The binder covered a hydrophobic groove rimmed with acidic side chains, mostly in the C-terminal half of an EF-hand protein from Necator americanus. It was a 67-residue minibinder whose second helix lay in the groove, with its first helix alongside.

Target sequence: MGDAVADALEQLTAEQIEQFRKYFNMFDKENKGYIKATQVGQILRTMGQAFEERDLKQLIKEFDTDGSGEIEFEEFAAMVANFVVNSEDNEGLEEELREAFRLYDKEGNGYINVSDLRDILRALDENVSEEELDEMIAEIDTDGSGTVDFDEFMEMMSGE

Starting design: MSKKERKLKKIIRELIRQKKKFRKRYRIAERRASPEEKKALRKKYRKVIAPFAFYIFYYKLKLKRLQ

Predicted starting complex, target first:
Amino acid sequence: MGDAVADALEQLTAEQIEQFRKYFNMFDKENKGYIKATQVGQILRTMGQAFEERDLKQLIKEFDTDGSGEIEFEEFAAMVANFVVNSEDNEGLEEELREAFRLYDKEGNGYINVSDLRDILRALDENVSEEELDEMIAEIDTDGSGTVDFDEFMEMMSGE
Amino acid sequence: MSKKERKLKKIIRELIRQKKKFRKRYRIAERRASPEEKKALRKKYRKVIAPFAFYIFYYKLKLKRLQ
């Protein structure tokens, strides 16, 4: 339990934690330090997060092991993290991604050929079809240059 | 949100979490390392981190296509 919460919290940015606390405080108006488990779904809807009720019920069961029906902030933040995709935080992100890009840009050209990218993507998911790869490449290589440069890679990686 | 979309979001989040954990361990090891050890650690780190970056890139692309 504590390990799962700690692991989830490690992946949240300070901005995300602040946002989640803001929503948590809207429902913990008396500043008790907890909210009712029955309120988590409403908070998710208020945040604009789509979810299935069965997934939420399972998470509540996992975190509310004593059946109190009370969810502390850290537990709430960990639960919400299951429904959102985290952006990479900016601390060291650009340098780290540039290093990753250079590993595959073997000649140091500042780009990766789409044929090489196709091979990388195929290796990542052996079940992907050639048609799906064609569609992915077409979406990446909109101008038909036959390459993906670091700026294009970075733009995809920094989006939510 | 579709079941497929939710599954992809979960995969992306887990990949980011694992990458951050590895980066944290690497920085701790780097602070404690001798100059000779630092060079080897950086080389190893680069080889491990690049696949994570491209896995995240791949799954973000798949998610974008569903949206």

All structures and outcomes here were computed, with no affinity measurements behind them. Each trial made substitutions in the working design, meaning the best binder so far, initially the starting one.

Trial 1 combined R23→L, P51→I and R65→K. R23 had grazed the target's acidic rim, P51 had no stable partner, and R65 had formed a salt bridge with target E139. Predicted affinity fell sharply. The variant could not be placed reliably, so contacts offered no explanation.

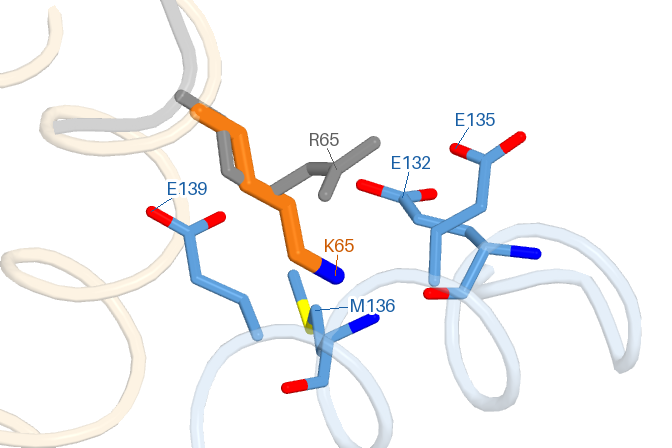
R65→K overlaid on the earlier pose near target E132, E135, M136 and E139, with the old side chain gray, the new one orange and target residues blue. In every panel, a dashed line is a polar contact in that particular model; the discussion ignores those that don't recur across predictions.

Trial 2 made I16→Q, A50→D and Y55→L, at residues that had rested against target N86, A100 and L124, respectively. The variant ranked far lower and had no dependable pose. An aspartate facing A100, close to the target's glutamates, may have been costly, but it was not tested alone.

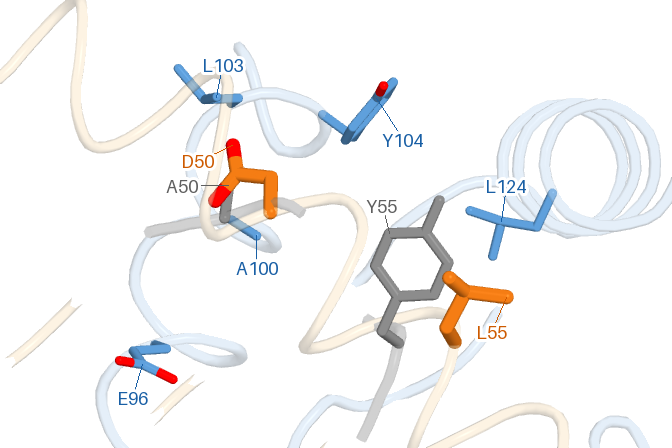
Y55→L and A50→D with target E96, A100, L103, Y104 and L124.

In trial 3, K20→S replaced a lysine hydrogen-bonded to the backbone of target Q11. The ranking hardly moved, and the starting design stayed. Serine only brushed target V85, but in a shifted pose binder K24 reached target Q11 and binder R42 paired with target E99, perhaps compensating.

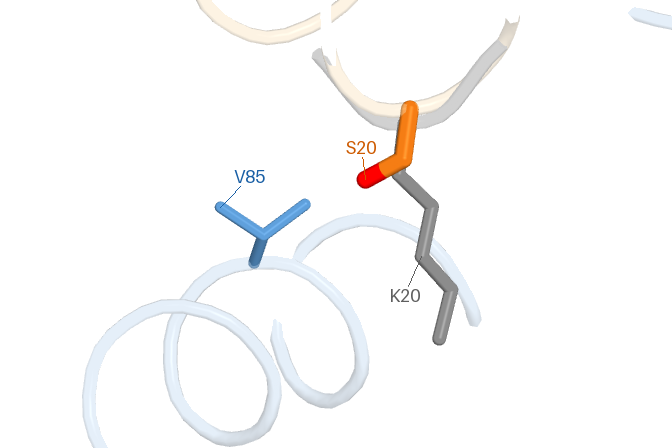
K20→S beside target V85, with the old binder overlaid on the new pose.

Trial 4 introduced K20→Y, K60→Y and L63→F. The lysines had bonded to the target backbone at Q11 and M157, K60 also touching M156, while L63 had no lasting contact. The set was predicted to weaken binding. No trustworthy pose emerged, leaving the cause unclear.

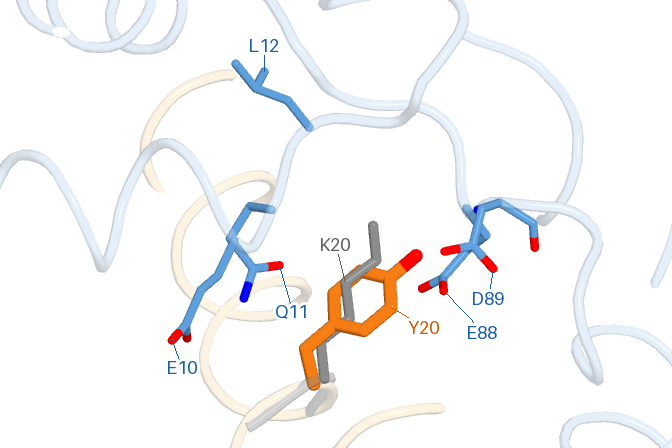
K20→Y overlaid on the earlier pose near target Q11, E88 and D89.

Trial 5 tested F54→W alone, in a pocket formed by target F101, I112, L117, I120 and F153. Predicted affinity rose, and this became the working design. Tryptophan kept those contacts, added target A100, Y104 and L124, and hydrogen-bonded to the A100 backbone. Its larger ring probably filled the pocket better while supplying an NH donor that phenylalanine lacks. The pose shifted, and target E139 exchanged binder R65 for K64 as its salt-bridge partner.

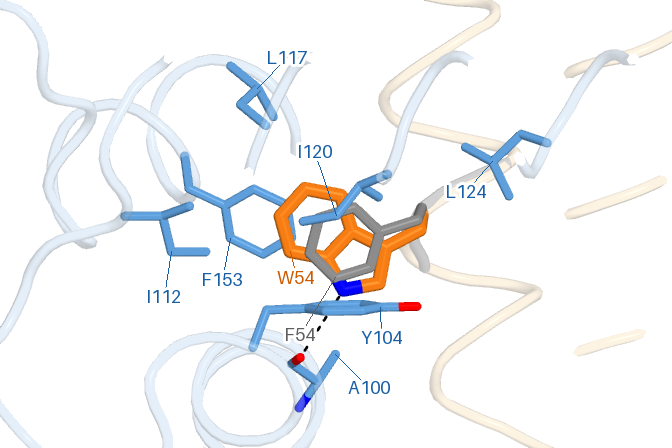
F54→W in the new pose among target A100, Y104, I112, L117, I120, L124 and F153.

In trial 6, R46→L replaced an arginine that had lain against target E99 and formed a salt bridge with it. Predicted affinity held level, and the substitution was not kept. Leucine still touched E99, and binder Y45 regained a hydrogen bond to target E96, suggesting that the charge pair was dispensable.

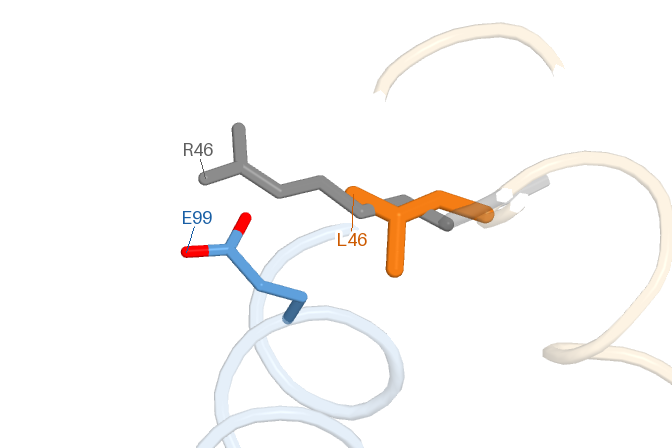
R46→L in the new pose beside target E99.

Trial 7 brought together K20→R, A53→P and K60→E. On the target, K20 had touched E88, A53 had skimmed L97, A100 and M157, and K60 had bonded to the C-terminal backbone. The variant ranked about the same and was set aside. Proline settled against target L97 and A100, whereas R20 made little contact and E60 none that persisted. Better packing may have offset the lost bonds.

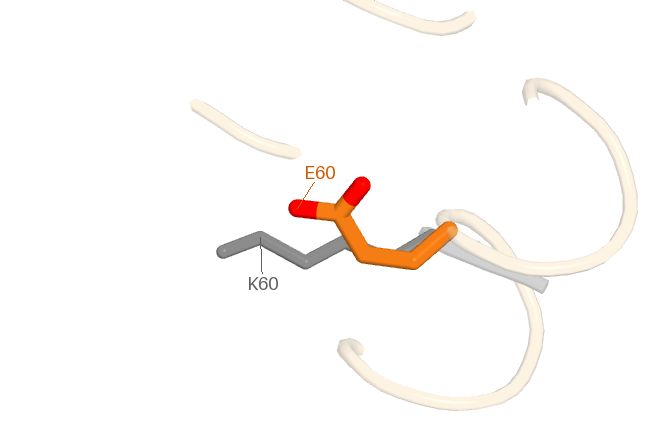
K60→E in the new pose, with no target residue near enough to draw.

Trial 8 made K19→R, K21→Y and K64→R. K19 had paired with target E88 and E96, K21 had grazed target D55, and K64 had contacted target E139 and M156. Predicted binding was essentially unchanged, so none was adopted. R19 lost the salt bridges, Y21 remained peripheral, and R64 preserved lysine's contacts. New contacts along the first helix possibly balanced the loss.

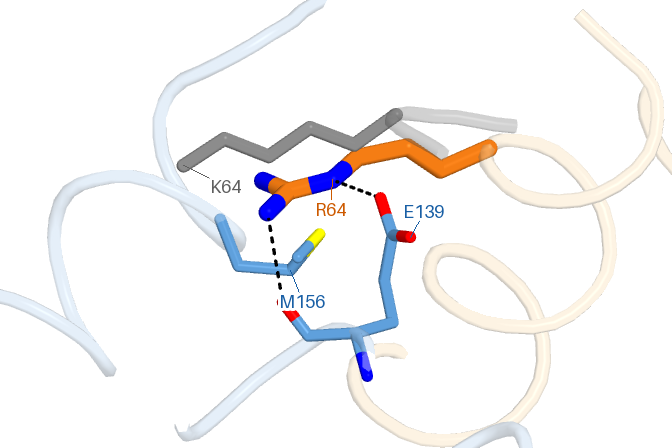
K64→R with target E139 and M156.

Trial 9 comprised A50→I, Y58→R and K62→V. A50 had touched target A100. Y58 had lain against target L121, L124 and M136 and hydrogen-bonded to D125, while K62 had paired with target E132. The variant ranked lower. Isoleucine added target L103, and arginine formed a salt bridge with D125 but left M136, while valine gave up the E132 pairing. Losing the aromatic ring or the lysine's charge may have outweighed the gains.

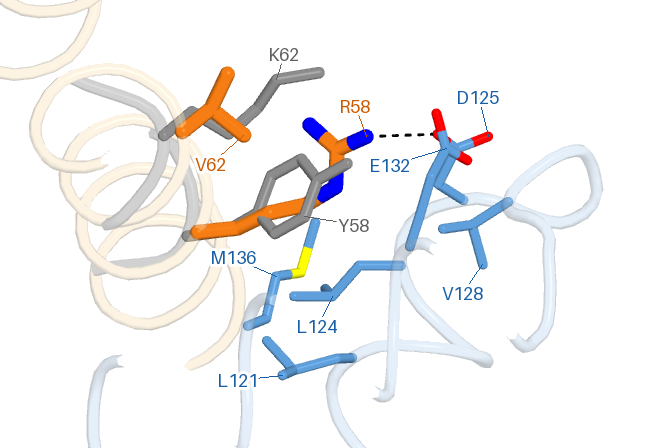
Y58→R and K62→V with target L121, L124, D125, E132 and M136.

In trial 10, R31→N shortened a side chain that had leaned on target D7. The ranking stayed much as it was, and the working design was retained. Asparagine scarcely reached target E10, which paired with binder R32 instead. This outlying position seemed to matter little.

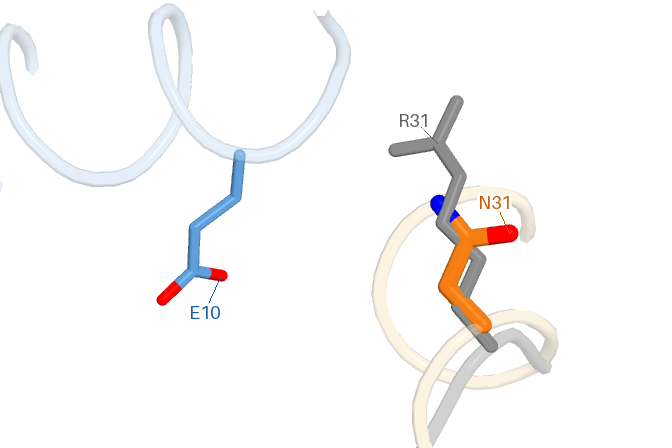
R31→N in the new pose near target E10.

Trial 11 joined R31→L, F57→W and R65→N. R31 had touched target D7, F57 had nestled among target L121, I140, F153, M156 and M157, and R65 had paired with target E132 and E135. Predicted affinity fell. Leucine made only faint contacts, and asparagine replaced the salt bridges with a hydrogen bond to E135. In a shifted pose, W57 traded target L121 for L117, which binder W54 lost. The tryptophans may have competed for space, although that effect was not isolated.

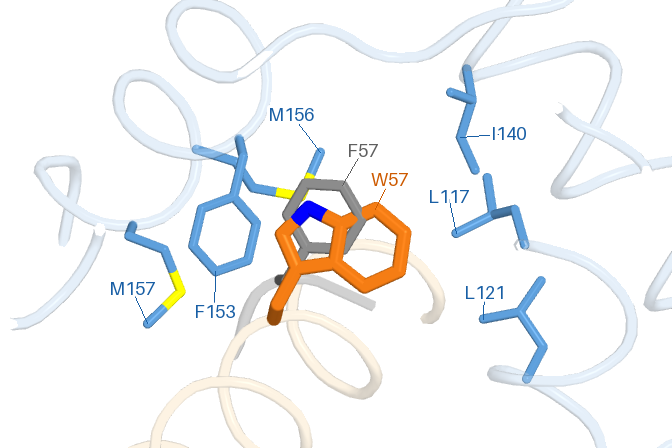
F57→W among target L117, L121, I140, F153, M156 and M157.

Trial 12 made K24→R, R32→Q and K62→P. K24 and R32 had only brushed target N82 and E62, while K62 had engaged target E132 and M136. The result was a near tie, and nothing was carried forward. R24 gained a hydrogen bond to target Q11 and a salt bridge with D89, and Q32 had no regular partner. Proline kept M136 but lost E132, which, with its tendency to disturb helices, may have cancelled the gains.

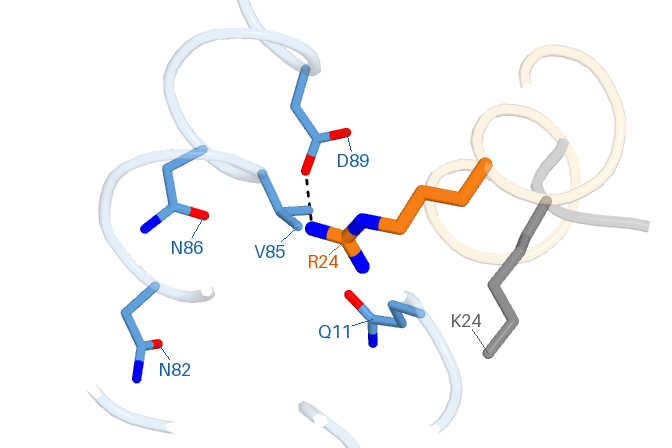
K24→R with target Q11, N82, V85, N86 and D89.

Trial 13 tested Y55→F, Y58→A and K60→R. Y55 had touched target L124, Y58 had spanned target L121, L124, D125 and M136, and K60 had bonded to the target's C-terminal backbone. Together they were predicted to weaken binding. Alanine retained only M136, and arginine kept just the backbone bond to M157. The pose shifted and F55 took over much of Y58's surface, apparently without making up for the losses.

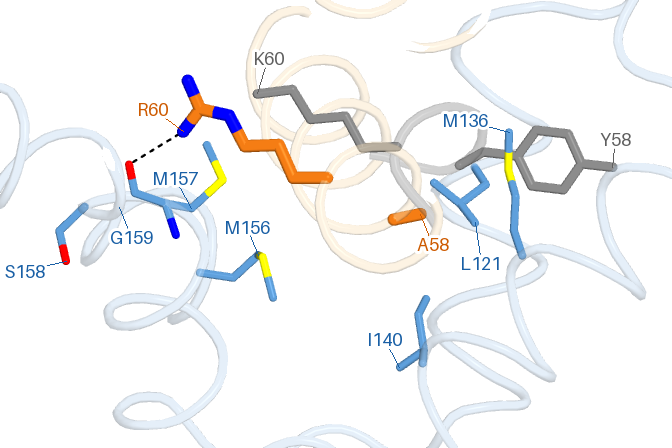
K60→R and Y58→A with target L121, M136, M156, M157 and G159.

Trial 14 combined K24→R, A53→V and R65→A. K24 had grazed target N82, A53 had sat loosely by target L97, A100 and M157, and R65 had paired with target E132 and E135. Predicted affinity rose sharply, and all three entered the working design. Valine fitted against target L97, A100 and F153, R24 bonded to target N86 and D89, and alanine still touched E135 and M136. Filling the hydrophobic gap at 53 was a plausible cause, since K24→R had brought no net gain in trial 12, but the contributions could not be separated.

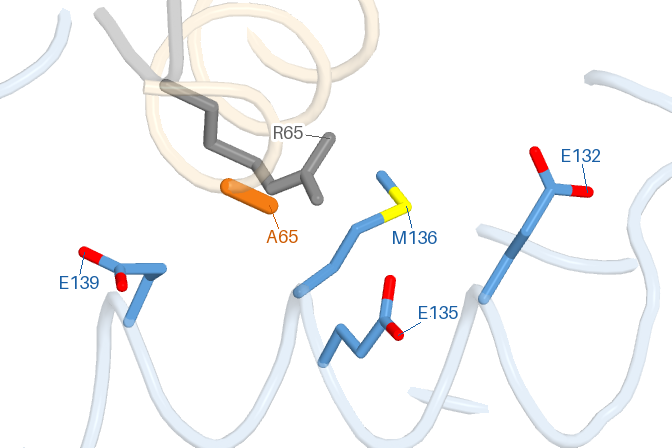
R65→A with target E132, E135, M136 and E139.

Trial 15 introduced K20→R, R23→K and R46→L. K20 by then had no stable contact, R23 had engaged target D89, L93 and E96, and R46 had paired with target E99. The variant ranked higher and became the working design. R20 met target V85 and formed a salt bridge with D89. K23 kept the E96 pairing and bonded to the target backbone at E88, D89 and E91, while L46 lay along target E95, E96 and E99. R46→L alone had been neutral earlier, so a better fit of the basic residues to the acidic rim seemed likelier to be responsible.

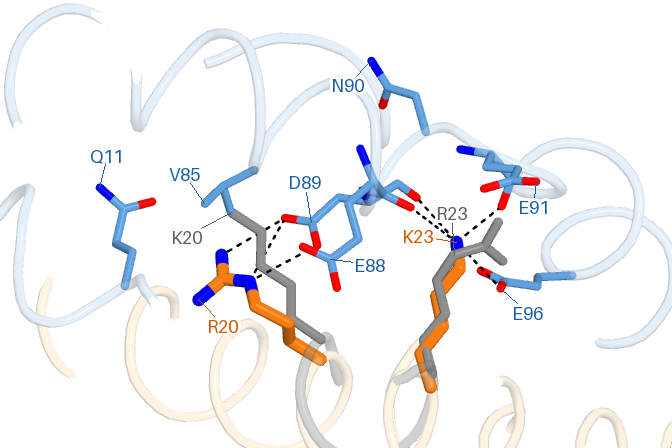
R23→K and K20→R in the new pose near target V85, E88, D89, E91 and E96.

Trial 16 made M1→P, K39→E and A50→S. Of the old residues, only A50 had consistently touched the target, at A100. Predicted affinity showed no real change, and the working design stood. Serine kept that contact, probably because it is nearly as small as alanine, and the other two remained unengaged.

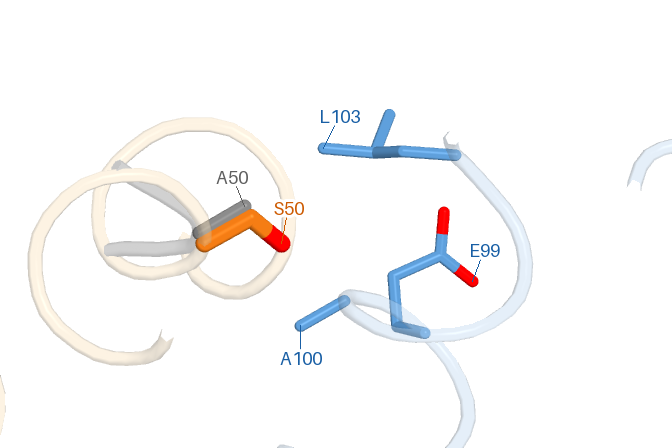
A50→S with target E99, A100 and L103.

In trial 17, K64→R replaced a lysine lying against target E139 and M156. The variant ranked about level and was not adopted. Arginine kept both contacts and added a salt bridge with target E155, perhaps too exposed to water to contribute much.

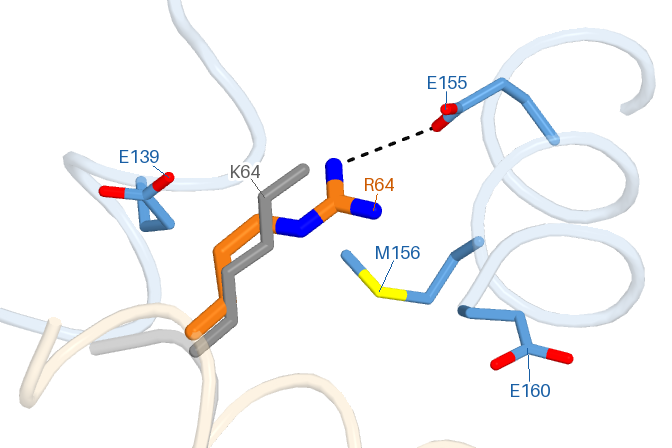
K64→R with target E139, E155, M156 and E160.

The best design overall came from trial 15 and carried K20→R, R23→K, K24→R, R46→L, A53→V, F54→W and R65→A. It ranked far higher than the start, with a confidently predicted interface.

Final design: MSKKERKLKKIIRELIRQKRKFKRRYRIAERRASPEEKKALRKKYLKVIAPFVWYIFYYKLKLKALQ

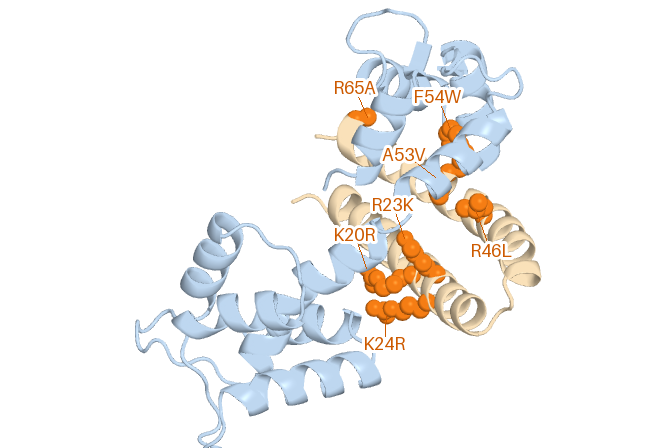
The whole final complex, with the target pale blue, the binder pale orange and side chains that differ from the start as orange spheres.

The predictions favored a closely fitted hydrophobic face on the binder's second helix. Tryptophan at 54, filling the pocket and bonding to the target's A100 backbone, was the only gain traced to a single substitution. Around it, the higher-ranking designs had valine at 53, phenylalanine at 57, tyrosine at 58 and a small residue at 50. At the edges, the predictions favored basic side chains, with binder R20, K23 and R24 facing the target's acidic stretch from E88 to E96. Salt bridges from binder positions 46 and 65 appeared expendable, and an extra one from 64 brought no benefit. The substitutions to avoid, with the caveat that each ranked lower only in combination, included aspartate or isoleucine at 50, tryptophan at 57 and removal of the aromatic ring at 58.